Student: The target is the bacterial mercuric resistance operon regulatory protein: MNSLRTAELARRGGVNLETIRYYERRGLLAKPPRTPAGYRTFDAEAVRRLRFIKQAQALGFSLKEVRELLALRLDARTSCADVRSRAETKLADIEAKIKMLRAMKNALSKIVAACSGRGPISACPILDALDGREPKKEPPSTPRRKGGERR

The starting minibinder is: NRARRMVDRLAAAVERALDRGDFAGTIRLLAHLRRVSDSIMAGHYDDEALMDSLMRRGDDLVRPYEQ

The predicted pose of the binder on its target:
């Protein structure tokens, strides 16, 4: 692959120009050499690196973690086992996120099930839960506020 | 690691809060569970001050539901 200017790199990598500048600032792309006229020039490895960054982010790696993966490729002491270890960590991170999303789903399901879907919006049990009000137990008959807060 | 273990504890506490009909408590637990999960996904394990703070808050939040 011969040299590419920044706009062609962006087009081949499926990103806009500002994304390339952002990755360069964050250390995800090496600073490119420049032509005598001062233009950045990139090679085929830059295209492959852009695709690598995008695909790793799609699997849930943060930019910090992507930088760490890229650093492993440059260190002659690393092996596929080092990369596998980072992927196994990310898999466990994703499993923890699945647990969190499942907890959210279960909670919303139960809150929805407690709502008949009838009545005025001012008596909505879903909104009450979001406002932080406790489920109703027989409270004292005294109004809980007078005037106050209104909002 | 401790952050993933805290996810497990918060998720279990959410189940116990739901079983009690404690929806407000459930939402408080979920808000923190999401903060812990977001920190895990961002790779912030080595930020000791952040992890210590997340673990202390998590401990406080789960205590009424574990004992």

Tutor: All structures and effects described here are a model's predictions, unverified by measurement.

Student: Does D8E with I40T raise, lower or preserve predicted binding?

Tutor: It lowers it. The binder's D8 forms a salt bridge with target K99, and its I40 rests against target D93. The mutant has no reliable pose, so the longer acid and the smaller, polar threonine cannot be judged separately. The start remains the incumbent.

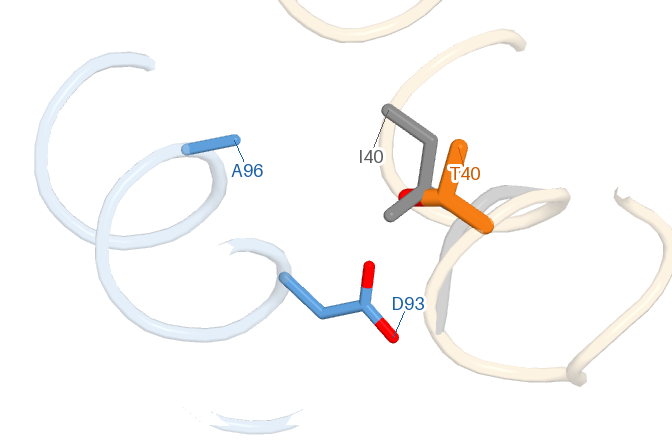
I40T near target D93 and A96, with the old side chain gray, the new one orange and target residues blue. Only one of the repeated predictions is pictured each time, with dashes for its possible hydrogen bonds; the text goes by what most predictions agree on, which may be fewer bonds.

Student: Is the A24N, R34W variant going to bind worse?

Tutor: Yes, worse, the model predicts. A24 touches target G132 and R34 lies against target M100. Both replacements are bulkier, but with the pose uncertain, crowding is only a guess.

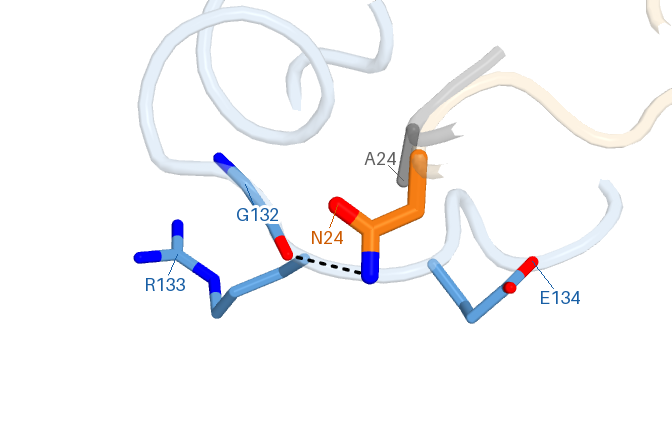
A24N near target G132, R133 and E134.

Student: What does L30M with L33A do to affinity?

Tutor: It lowers predicted affinity. These second-helix leucines cover a nonpolar patch, L30 on target A103 and M104, L33 on target M100. No dependable pose emerges; perhaps a flexible methionine and a short alanine cover it less well.

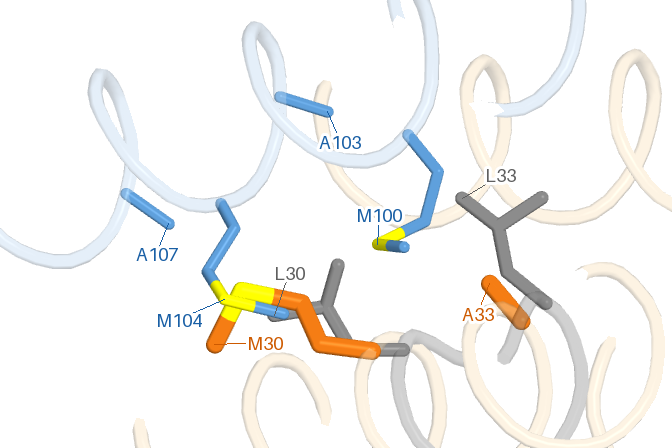
L30M and L33A near target M100, A103 and M104.

Student: Does F23L with M41F raise, lower or preserve binding?

Tutor: It lowers it in the model, leaving the placement uncertain. F23 meets target I111 and A114, while M41 nestles among target G60, D93, I94 and K97. A rigid ring may fit there less easily than methionine.

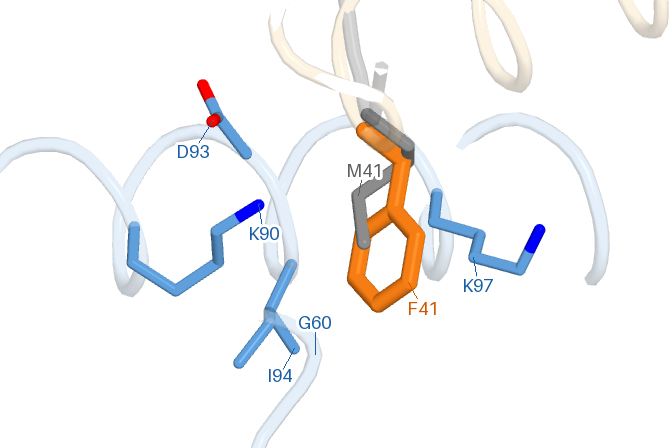
M41F near target G60, D93, I94 and K97.

Student: Will the L33W, R34L mutant bind worse?

Tutor: Yes, it is predicted to. Both original residues lean on target M100. Nonpolar replacements sound suitable beside a methionine, yet no trustworthy pose results, so shape may matter as much as greasiness.

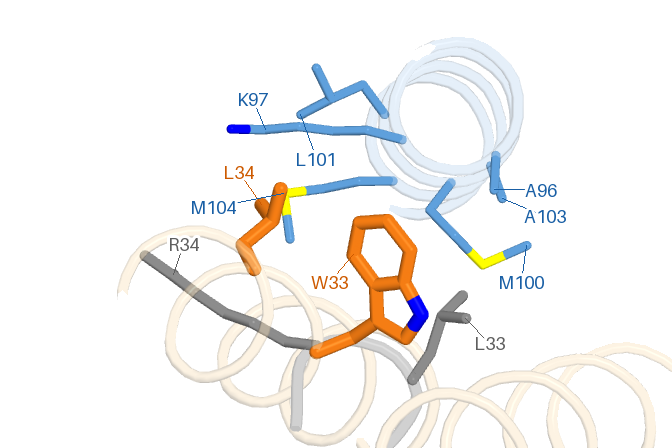
L33W and R34L near target M100 and M104.

Student: How do L18E and M41F affect affinity?

Tutor: Predicted affinity falls, again without a clear pose. L18, on the first helix, lies against target N106, A107 and K110. Glutamate could pair with that lysine but would put charge beside the alanine. M41F may also be responsible.

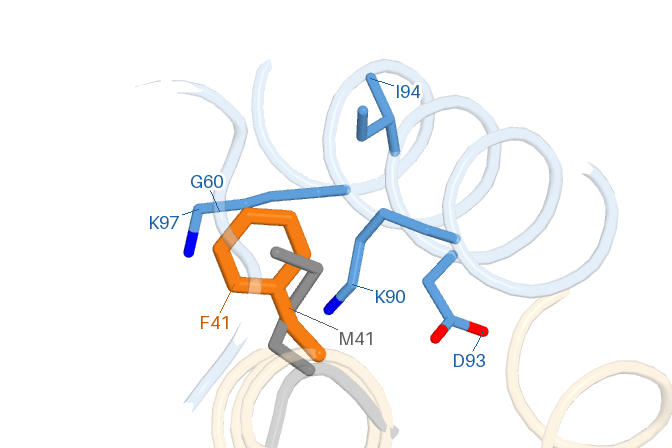
M41F near target K90, D93, I94 and K97.

Student: Does R4Y with F23Y raise, lower or preserve binding?

Tutor: It raises predicted binding greatly, and this mutant becomes the incumbent. Y4 keeps the arginine's contact with target A92 and trades its salt bridge to target D93 for a hydrogen bond. Y23 stays on target I111 but exchanges target A114 for A129 and P135. Binder E15 gains a hydrogen bond to target N106, while L18 leaves that residue and I27 loosens from target A129. Tyrosine's ring and polar tip plausibly suit these mixed surfaces, though neither edit can claim the gain alone.

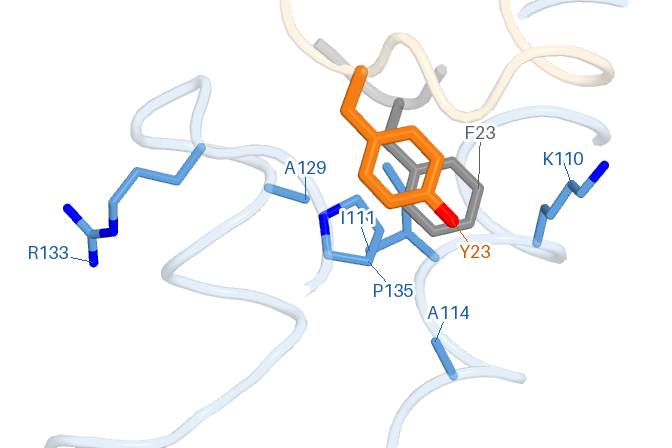
F23Y near target I111, A114, A129 and P135.

Student: Is the A24L, H44D variant going to bind worse?

Tutor: No, better, by prediction, so it is the new incumbent. L24 still touches target G132, loop residue 44 only grazes target K64 before and after, and E15's hydrogen bond disappears. The contacts don't explain the gain, though leucine offers more surface and aspartate complements lysine's charge.

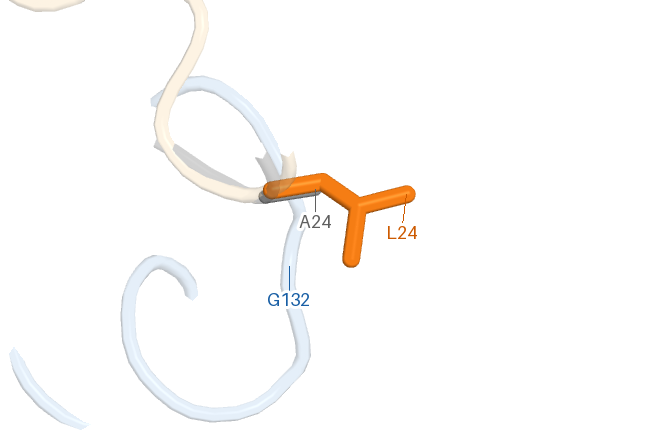
A24L near target G132.

Student: What does V7M with L30A do to affinity?

Tutor: It lowers predicted affinity sharply, with no reliable pose. V7 sits against target A96 and K99, and L30 against target A103 and M104. Methionine may crowd the first site, or alanine may underfill the second.

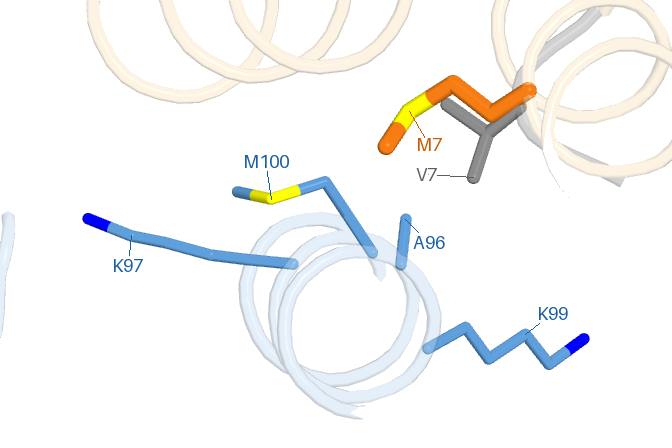
V7M near target A96 and K99.

Student: Does V7Y with L24Y raise, lower or preserve binding?

Tutor: It lowers it greatly in the model. Large rings replace the valine beside target A96 and the leucine beside target G132. The binder cannot be placed with confidence, possibly because there is too little room.

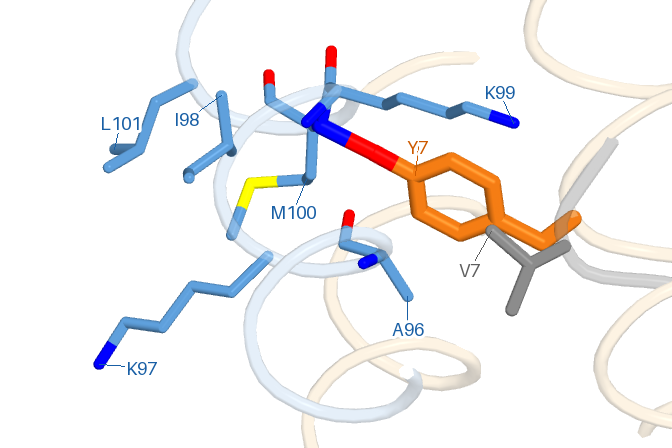
V7Y near target A96, K99 and M100.

Student: Will the L24N, D44Y mutant bind worse?

Tutor: Yes, it is expected to bind far worse. N24 keeps the contact with target G132 and adds hydrogen bonds to its backbone and to target E134, while Y44 presses more closely on target K64. These contacts don't account for the drop. Losing leucine's nonpolar surface or aspartate's charge might.

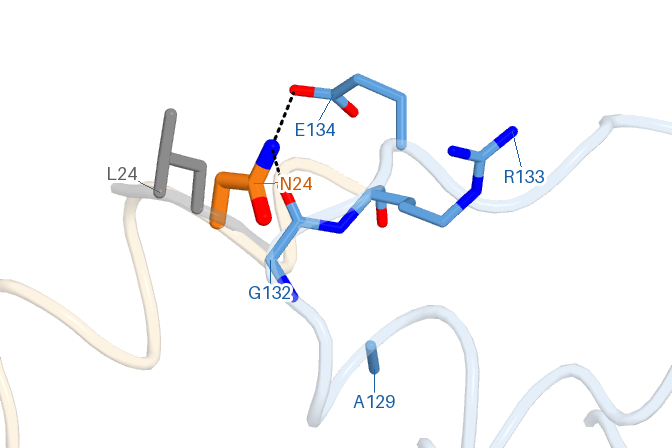
L24N near target G132 and E134.

Student: What do L18V and I27V do to affinity?

Tutor: They raise predicted affinity, and this mutant takes over as incumbent. V18 keeps target A107 and K110 and adds I111. Position 27 only brushes target A129 and L130 either way. Y23 shifts from target A129 and P135 to P125, L24 reaches target E134, and L30 loses target A103. The smaller side chains may let the helices settle differently.

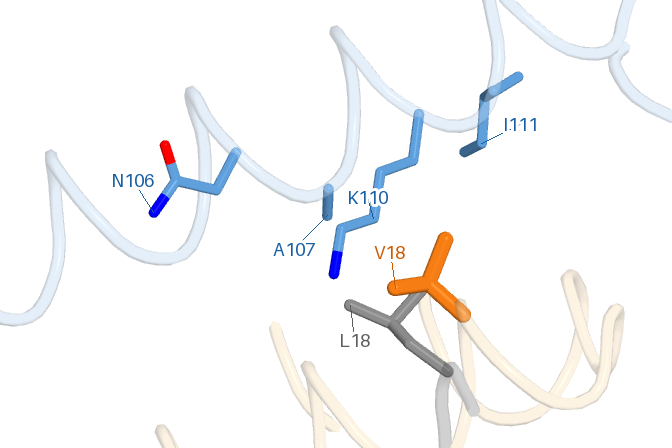
L18V near target A107, K110 and I111.

Student: Does T26V with L30V raise, lower or preserve binding?

Tutor: It lowers predicted binding. Position 26 still skims target A107, and V30 retains target M104. Y4 gains a hydrogen bond to the backbone of target T89, but V18 loses target I111 and Y23 loses target P125, suggesting poorer seating at that end.

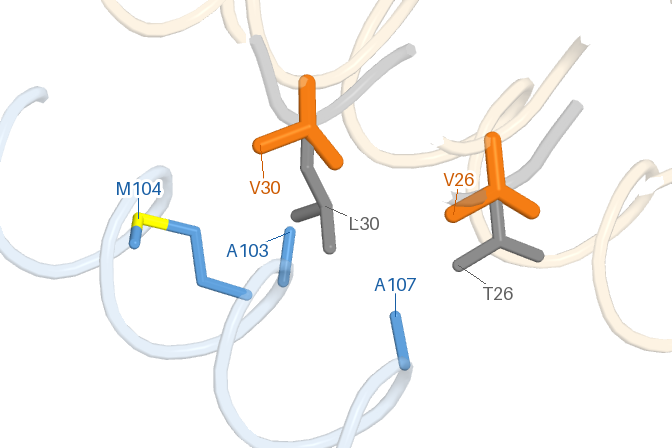
T26V and L30V near target A103, M104 and A107.

Student: Is the V7I, S37F variant going to bind worse?

Tutor: Yes, far worse in the model, with no dependable pose. V7 adjoins target A96 and K99, and little S37 lies on target M100. Both edits add bulk where space may be tight.

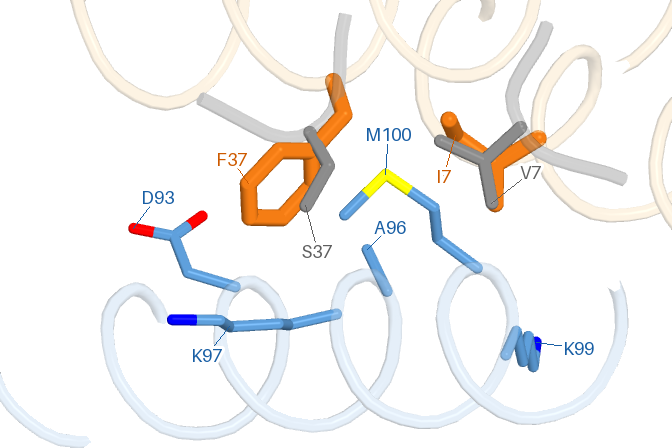
V7I and S37F near target A96, K99 and M100.

Student: What does L24V with R34D do to affinity?

Tutor: Predicted affinity drops steeply. V24 keeps target G132 and E134 and adds R133, while position 34 gives up a faint contact with target M104. V27 gains target A129 and binder D38 pairs with target K97, but Y45 loses its hydrogen bond to target D93. That loss or the charge reversal could contribute.

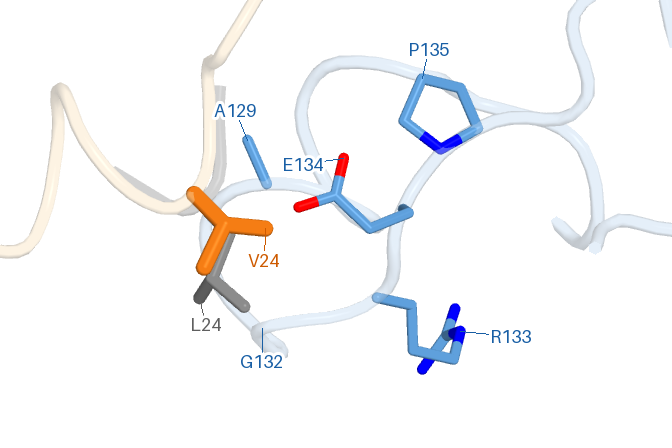
L24V near target G132, R133 and E134.

Student: Does M41Y with A42D raise, lower or preserve binding?

Tutor: It lowers it greatly, the model says. Y41 keeps methionine's neighbours and its hydrogen bond to target K90, and D42 keeps the backbone hydrogen bond to target S62. L30 even regains target A103, and D38 pairs with target K97. The contacts leave the decline unexplained, although every mutant with a ring at 41 fares worse.

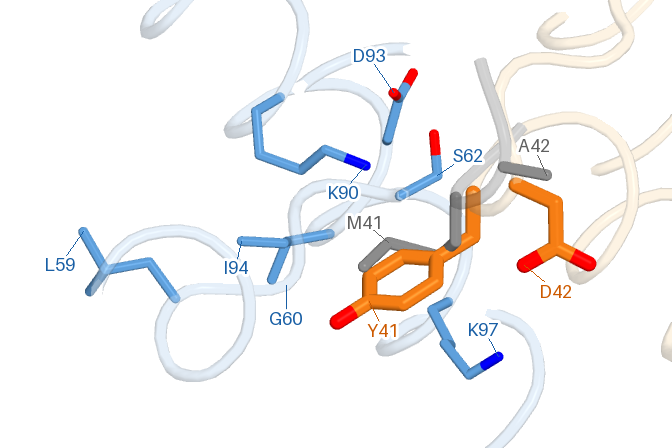
M41Y and A42D near target G60, S62, K90 and K97.

Student: Will the V7K, D19I mutant bind worse?

Tutor: Yes, far worse by prediction, with an uncertain pose. K7 would bring positive charge beside target K99, where valine fits, and I19 cannot form D19's salt bridge with target K110.

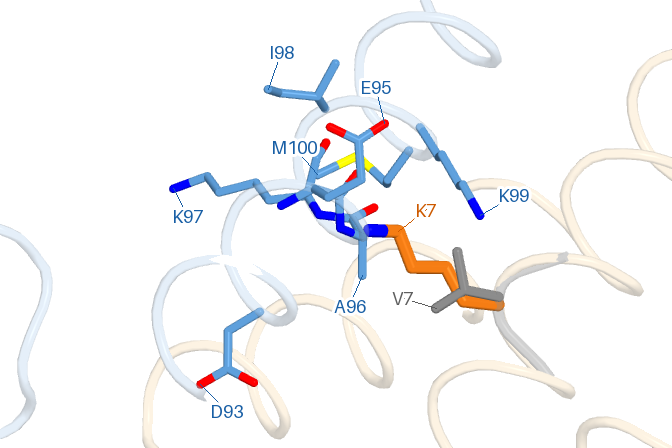
V7K laid onto the earlier design's pose, near target A96 and K99.

Student: Where does that leave the design?

Tutor: The best design carries R4Y, L18V, F23Y, A24L, I27V and H44D. It has a confidently modelled interface and is predicted to bind far better than the start: NRAYRMVDRLAAAVERAVDRGDYLGTVRLLAHLRRVSDSIMAGDYDDEALMDSLMRRGDDLVRPYEQ

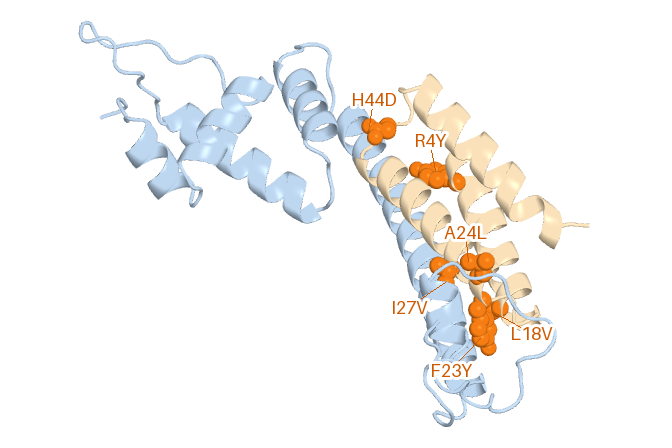
The final complex, target pale blue and binder pale orange, with side chains that differ from the start as orange spheres.

Student: What does this target want from a binder?

Tutor: The predictions favor close nonpolar packing bordered by polar contacts, though paired edits make individual preferences tentative. Binder V7 fits against target A96 and K99, L30 covers target M104, and L33 and small S37 meet target M100. Flexible M41 lies among target G60, D93, I94 and K97. At the other end, compact V18 and aromatic Y23 share target I111, with L24 against target G132 and E134.

Target D93 takes hydrogen bonds from the tyrosines at binder positions 4 and 45. Acidic D8, D19 and D46 pair with target K99, K110 and K64 respectively.

The predictions argue against anything larger than valine at 7, rings at 41, replacing the leucines at 24, 30 and 33, and changing R34. They also warn against trusting extra contacts, since several mutants add hydrogen bonds or salt bridges and still fare worse.